A tryptophan on a loop of the target, a nitroreductase family deazaflavin-dependent oxidoreductase from the Terrabacteria group, marks a site that also holds two more tryptophans, a run of glycines and several arginines.

Target sequence: MFERLADRDFAYLTTTGRRTGKEHRIEIWFAVRDGRVYMLSGGGDRADWVRNLRKTPRVRLRIGTQTASAKARVLRAGTKEDELARQLLDGKYQGWHQGRRLSGWARNALPVAIELG

The starting design is a helical minibinder of 71 residues: MKEKMKKVMEIYKKMSEKEFIQFVKEKYGLTDNQVAELDFSLKSAESLKEKEMAIHQFLMENNLDVDVLLQ

Predicted complex (target, then binder):
Amino acid sequence: MFERLADRDFAYLTTTGRRTGKEHRIEIWFAVRDGRVYMLSGGGDRADWVRNLRKTPRVRLRIGTQTASAKARVLRAGTKEDELARQLLDGKYQGWHQGRRLSGWARNALPVAIELG
Amino acid sequence: MKEKMKKVMEIYKKMSEKEFIQFVKEKYGLTDNQVAELDFSLKSAESLKEKEMAIHQFLMENNLDVDVLLQ
């Protein structure tokens, strides 16, 4: 579904406020691979959207006109998926490719995976 | 937005990073957590281009209108 929208600049992620229960929507950079959507948090665990999804992993994701319910998870440092997410985002937005050092942005951010369904 | 971010970066260059964070805090009425978020993001950026990305991402992630900084 979102594979055909992979070249869009922004996704819109709706999380559930961890204290209020109210919906919070943000605009954010994203990448798509193998039916999963990846994002980087520049603020890491400090970002409200990350704190919200740690408590309530069910999120809503919109890219273009397509909206889907999904489950979010913060990726564990050192795993293959963690490294892939950084590479995909740095490649899409910073021109990274194999053989180059990741940008500080991609190295220092906290990656999040979004799985449809 | 690209052109507006260039104007934001001109403001960023005119002051210290600590002064810039205070400027943004005052313009939006940021919470202490949002200030910490911005500070961490800027400390993590290693080039001027990465600083611009960090500021842009911060505005997006917090639903903040860039025009407020340019007034």

Every structure and outcome here reflects a computed view of the interface, and none is a laboratory measurement.

The binder's fourth helix lies across that loop tryptophan, Trp29, and reaches the target's Trp49 and Trp105. Its third helix follows the target's glycine-rich loop from Gly42 to Ala47. Each design is compared with its parent, the best design so far, and all mutations are in the binder.

## Design 1

In Ser41→Phe + Gln57→Ser, the original serine hydrogen-bonds to the target's Gly42 backbone, while the glutamine rests on Trp29 and bonds to Trp105 and the Leu40 backbone. The pair makes a poorer predicted binder. Phe41 meets target Gly42 and Trp105, and Ser57 keeps only Trp29. The lost hydrogen bonds may be responsible, though neither mutation is isolated.

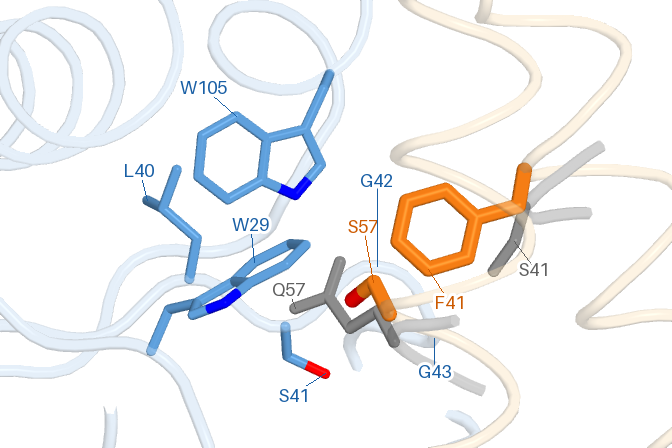
Ser41→Phe + Gln57→Ser near target Trp29, Gly42 and Trp105, with old side chains gray, new ones orange and target residues blue. Each close-up shows one of several predicted models, with close polar atoms joined by dashes; only those that persist from model to model count as bonds in the text.

## Design 2

Glu61→Asp shortens an acidic side chain lying against target Trp49. Predicted binding is about the same, and the parent stays. Asp61 keeps that contact and adds a hydrogen bond to the tryptophan, which appears insufficient to help.

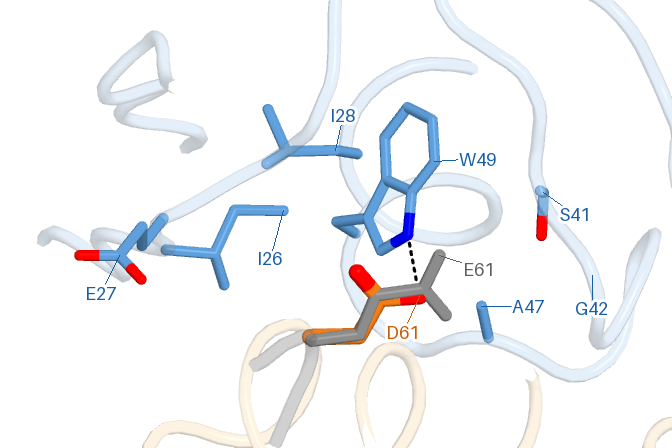
Glu61→Asp beside target Ile26, Ile28 and Trp49.

## Design 3

Met53→Arg puts a charge where methionine nestles among the target's Trp29, Gln94 and Trp105. This is a far poorer predicted binder. Arginine hydrogen-bonds to Gln94 and the Tyr93 backbone but leaves Trp105. Those bonds probably cannot repay the lost packing and the cost of drawing a charge out of water.

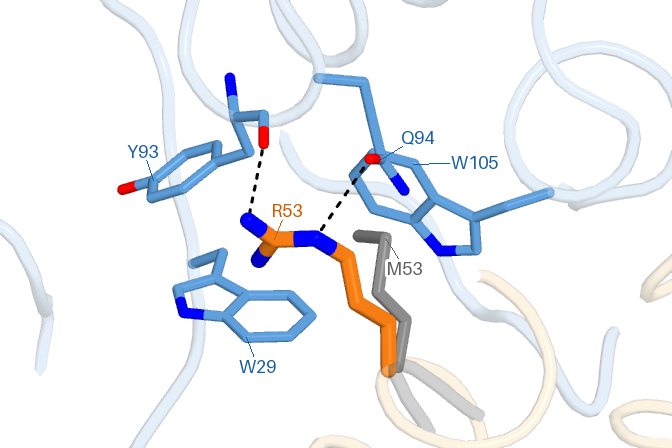
Met53→Arg among target Trp29, Tyr93, Gln94 and Trp105.

## Design 4

Phe40→Met + Met53→Ile replaces a ring that leans on target Arg46 and the methionine touching Trp29, Gln94 and Trp105. The result is a poorer predicted binder. Met40 keeps Arg46 and adds Gly43, while Ile53 holds both tryptophans but loses Gln94. The shorter, branched isoleucine may fit less well, but either mutation could be at fault.

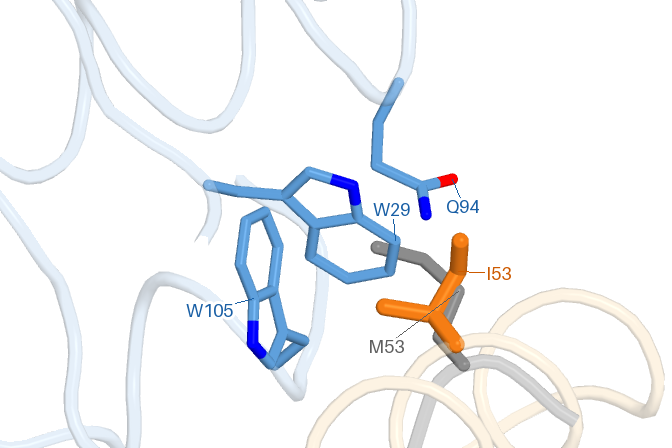
Met53→Ile with target Trp29, Gln94 and Trp105.

## Design 5

Met53→Leu changes only the methionine, again at target Trp29, Gln94 and Trp105. The design is a poorer predicted binder. Leucine touches the same residues, so the contacts do not explain the decline. Methionine's flexible, unbranched chain may follow the ring surfaces more closely.

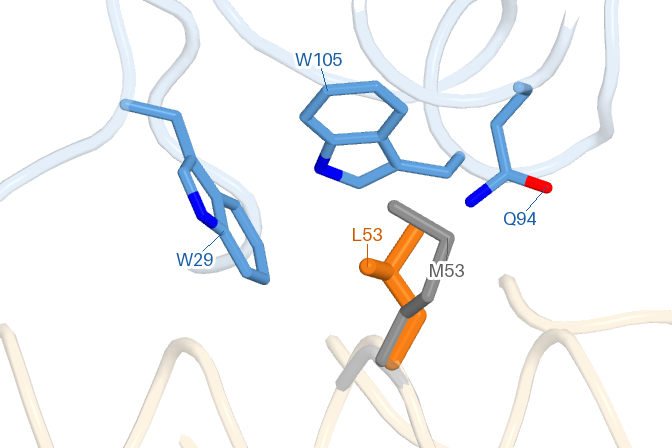
Met53→Leu with target Trp29, Gln94 and Trp105.

## Design 6

Met60→His alters a side chain spanning the target's Phe10, Glu27 and Trp29. It yields a poorer predicted binder. Histidine retains Phe10 and Glu27 but misses Trp29, suggesting that a rigid, polar ring suits this partly aromatic patch less well.

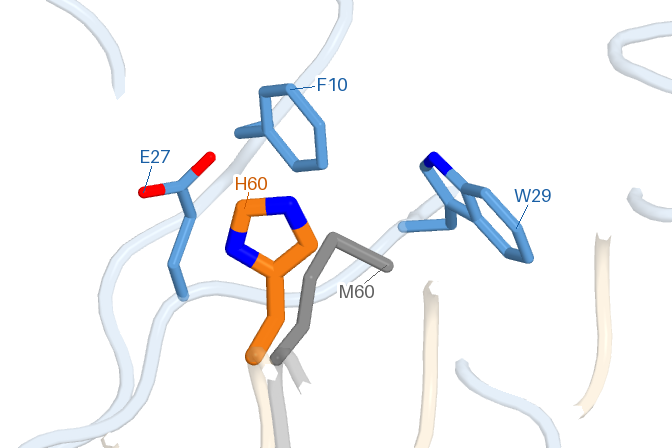
Met60→His near target Phe10, Glu27 and Trp29.

## Design 7

Glu61→Gly + Asp67→Asn removes the side chain on target Trp49 and neutralizes a fifth-helix residue with no lasting target contact. It is a comparable predicted binder and is not kept. Gly61 only grazes the target, and Asn67 stays clear. Binder Lys49 gains a hydrogen bond to target Gln94, and binder Gln57 trades its Trp105 bond for one to the Gly42 backbone. Either the glutamate contributes little or these shifts offset its loss.

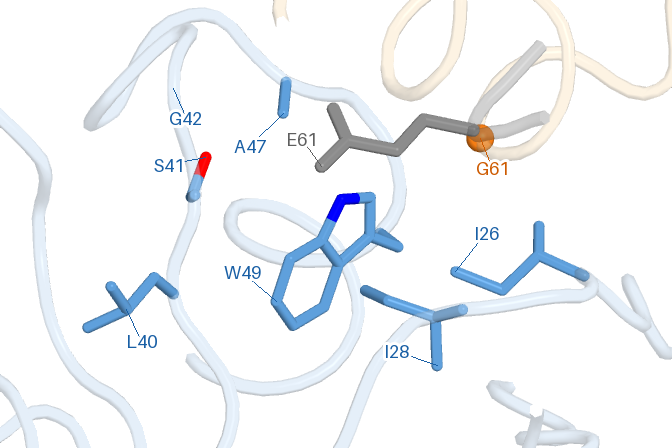
Glu61→Gly near target Ile26, Ile28 and Trp49.

## Design 8

Glu46→Asp shortens a loop residue that touches target Gly104 and forms a salt bridge with Arg107. Predicted binding hardly changes, so the parent remains. Aspartate loses Gly104 but keeps the salt bridge, which may be the more useful contact.

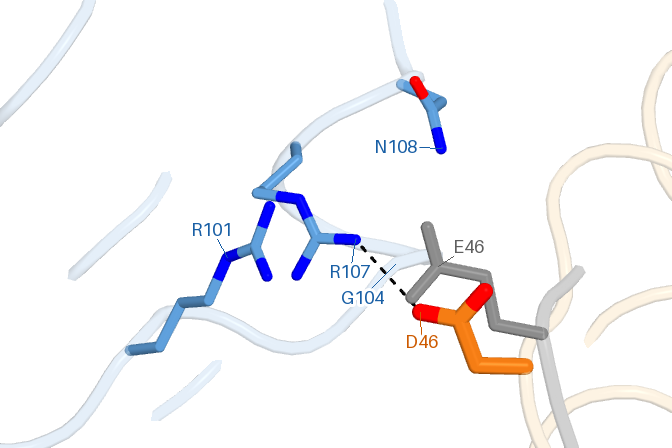
Glu46→Asp near target Arg101, Gly104 and Arg107.

## Design 9

Glu61→Gln swaps the acid against target Trp49 for an amide of similar size. This is a better predicted binder and becomes the parent. Gln61 hydrogen-bonds to Trp49 and lies against the target's Ile26 and Ile28. Aspartate makes a Trp49 bond without benefit, so the likely advantage is a neutral chain long enough to cover the isoleucines. Elsewhere, binder Ala36 picks up target Arg46, binder Asn33 loses its hydrogen bonds, and binder His56 leaves Trp29.

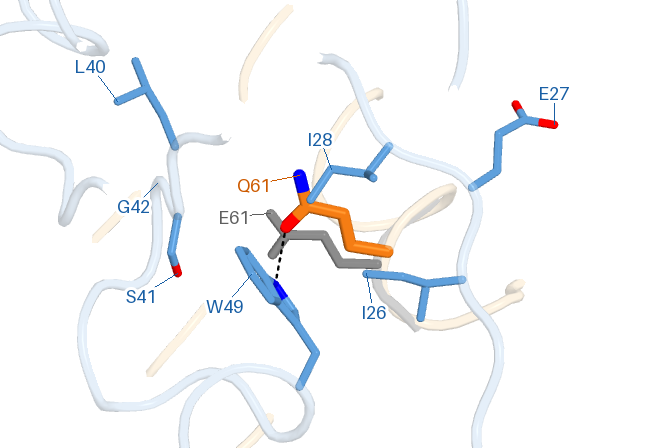
Glu61→Gln beside target Ile26, Ile28 and Trp49.

## Design 10

Ser41→Ala removes a hydroxyl from a residue that now bonds to the backbone of target Gly42 and Gly43. A better predicted binder results, and the mutation is carried forward. Alanine only brushes the glycines, while binder Glu37 gains contact with Gly43. A small side chain needing no hydrogen-bond partner may let the helix settle against the loop.

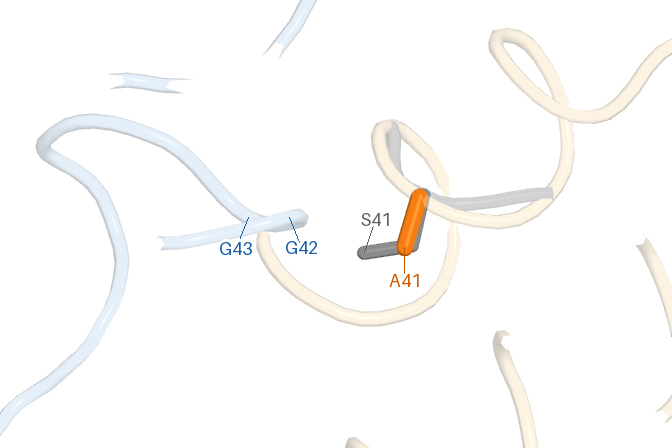
Ser41→Ala opposite target Gly42 and Gly43.

## Design 11

Glu37→Asp trims one methylene from a side chain running along the target's Gly43, Arg46 and Ala47. It is a far poorer predicted binder. The binder can no longer be placed reliably, so its new contacts are unknown. With the charge unchanged, glutamate's reach or its stronger helix preference probably matters.

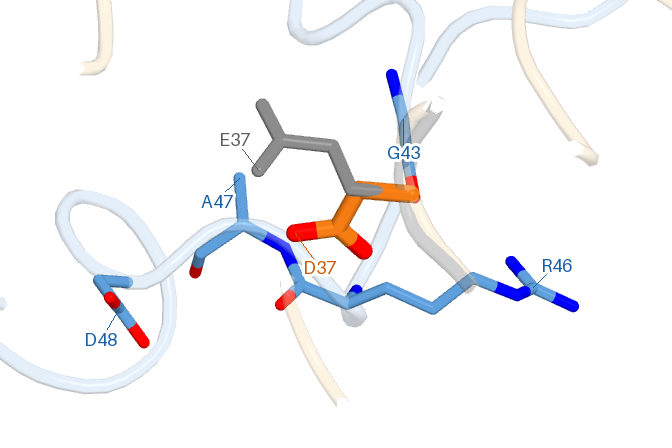
Glu37→Asp laid onto the parent's pose, near target Gly43, Arg46 and Ala47.

## Design 12

Asn33→Gln + Glu37→Leu changes an asparagine skimming the target's Arg18, Arg46, Asp48 and Arg51, together with the glutamate on Gly43, Arg46 and Ala47. The combination is a far poorer predicted binder, with no trustworthy bound arrangement. Losing an acid beside arginines is a plausible cause, although Gln33 may contribute.

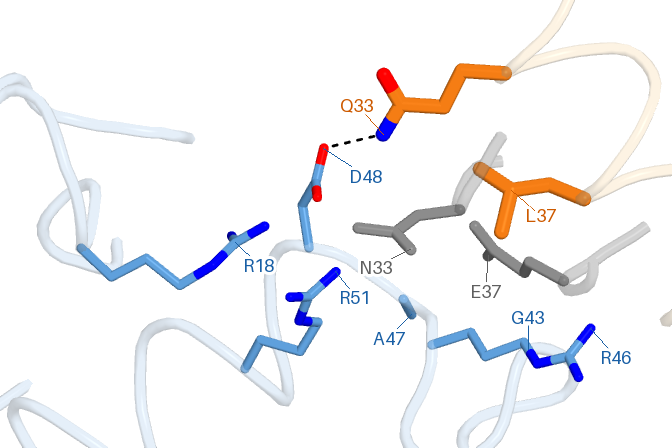
Asn33→Gln + Glu37→Leu with target Arg18, Gly43, Arg46 and Arg51.

## Design 13

Ala41→Thr + Met53→Tyr enlarges both the alanine by target Gly42 and Gly43 and the methionine on Trp29, Gln94 and Trp105. This gives a far poorer predicted binder. Thr41 bonds to the Gly42 backbone, and Tyr53 loses Trp105, as arginine does. Poor fit at either position could account for it.

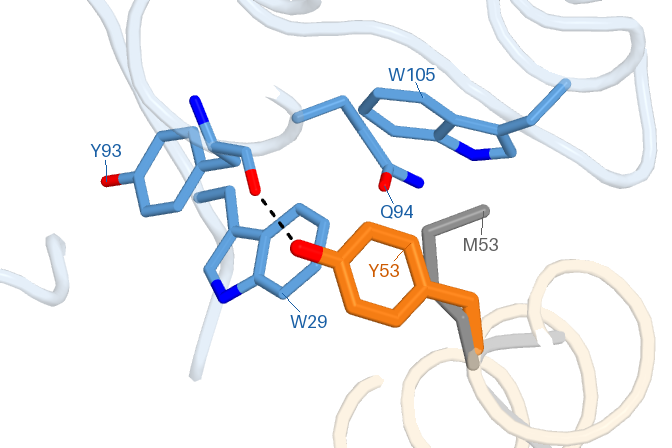
Met53→Tyr among target Trp29, Tyr93, Gln94 and Trp105.

## Design 14

Ala41→His introduces a ring where alanine lightly meets target Gly42 and Gly43. The design is a far poorer predicted binder. Histidine presses on both glycines and bonds to the Gly43 backbone, while binder Glu37 loses that residue. Bulk here seems to disturb the helix's seating despite the added contacts.

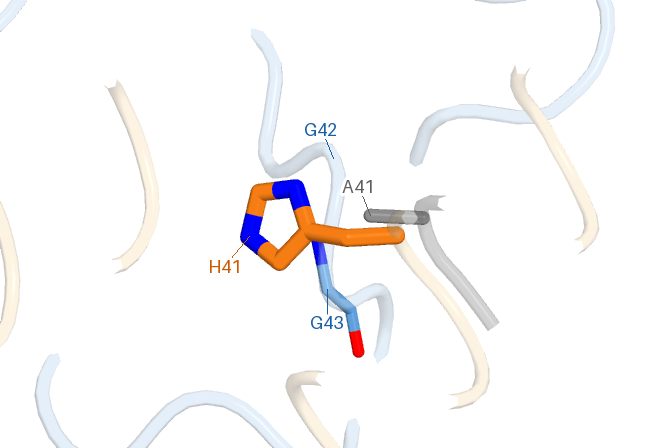
Ala41→His opposite target Gly42 and Gly43.

## Design 15

Lys51→Val + Glu52→Lys changes two fourth-helix residues, neither in regular contact with the target. It is a better predicted binder, and both mutations pass into the parent. The new residues also stay clear, so contacts offer no explanation. An effect on the binder's own fold is possible, with neither mutation separately creditable.

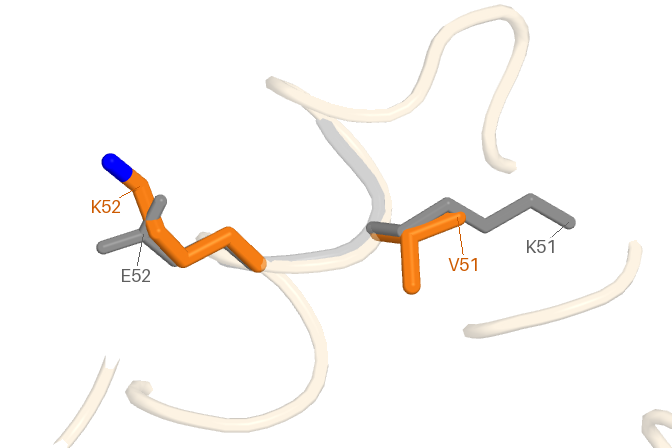
Lys51→Val + Glu52→Lys, with no target residue near enough to draw.

## Design 16

Gln57→Phe replaces an amide that sits against target Trp29 and Trp105 and hydrogen-bonds to the latter. The outcome is a poorer predicted binder. Phenylalanine touches both rings but lacks an oxygen to accept the indole's hydrogen bond, which may explain the loss.

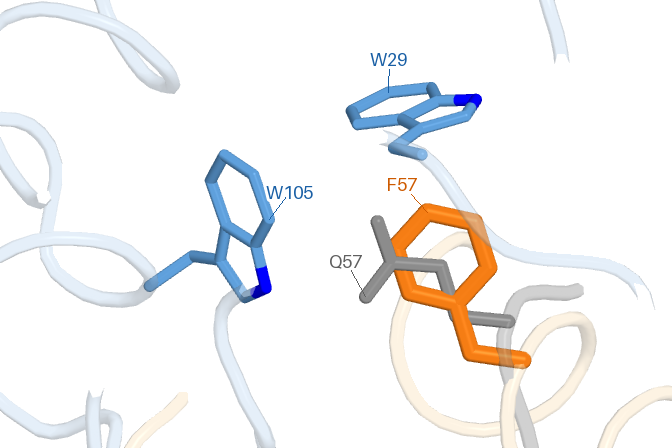
Gln57→Phe with target Trp29 and Trp105.

## Design 17

Glu10→Lys + Ala36→Ser reverses a first-helix charge outside the interface and adds a hydroxyl to a residue touching target Arg46. Predicted binding stays level, and neither is adopted. Lys10 makes no lasting contact and Ser36 still meets Arg46, consistent with an undisturbed interface.

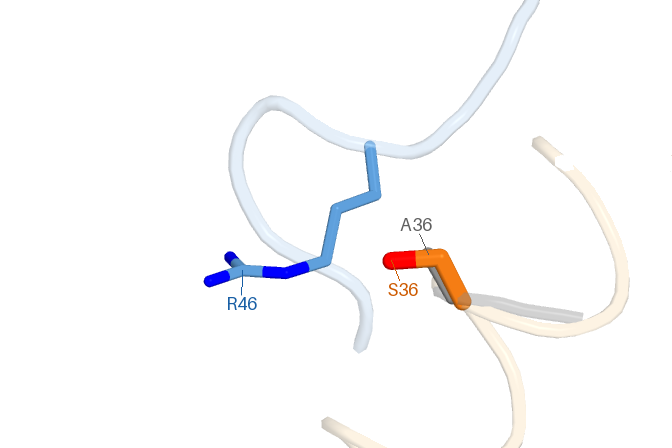
Ala36→Ser beside target Arg46.

## Design 18

Ala36→Ser now appears alone, at the alanine against target Arg46. It is an equivalent predicted binder, and the parent stands. Serine preserves the contact, which suggests that the previous pair hides no opposing effects.

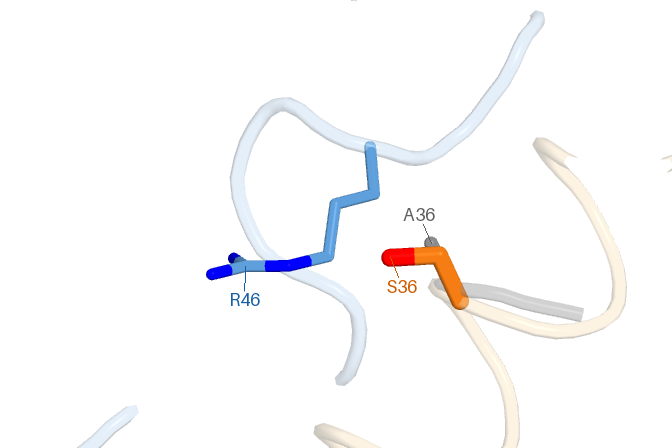
The single mutation Ala36→Ser beside target Arg46.

## Design 19

Glu50→Asp shortens an acid that hydrogen-bonds to the target's Gly104 backbone. The design is a similar predicted binder and is not retained. Asp50 touches Gly104 and Trp105 and bonds to both backbones, and further hydrogen bonds appear elsewhere. Either acid seems to suit the start of this target helix, where backbone amides typically seek partners.

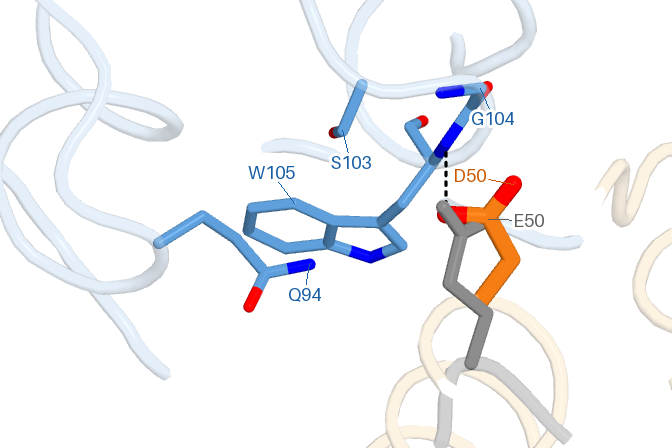
Glu50→Asp near target Ser103, Gly104 and Trp105.

## The resulting binder

Design 15 is the best overall, carrying Ser41→Ala + Lys51→Val + Glu52→Lys + Glu61→Gln. It is a far better predicted binder than the start, and its interface is modelled with confidence.

Final sequence: MKEKMKKVMEIYKKMSEKEFIQFVKEKYGLTDNQVAELDFALKSAESLKEVKMAIHQFLMQNNLDVDVLLQ

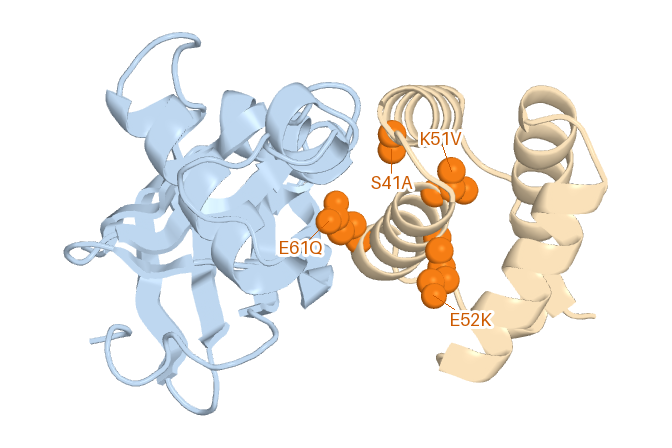
The final complex, with the target pale blue, the binder pale orange and side chains that differ from the start as orange spheres.

## What this target wants

The predictions favor long, unbranched, neutral side chains along the binder's fourth helix. Met53 fits against target Trp29 and Trp105, Gln57 hydrogen-bonds to Trp105, Met60 covers Phe10 and Glu27, and Gln61 combines a Trp49 bond with packing on Ile26 and Ile28. Every design replacing Met53, Gln57 or Met60 fares worse, even with leucine at 53.

On the third helix, they favor a small alanine at 41 facing the target's glycines and a full-length glutamate at 37 along Arg46. Binder Phe40 also covers that arginine but is never changed alone. Binder positions 46 and 50 accept either acid, and 36 accepts alanine or serine. Val51 and Lys52 are best kept together.

The predictions argue against bulk at 41, shortening Glu37, and charge, branching or rings at 53. Extra hydrogen bonds alone are a poor guide, since several designs gain them with no improvement in predicted binding.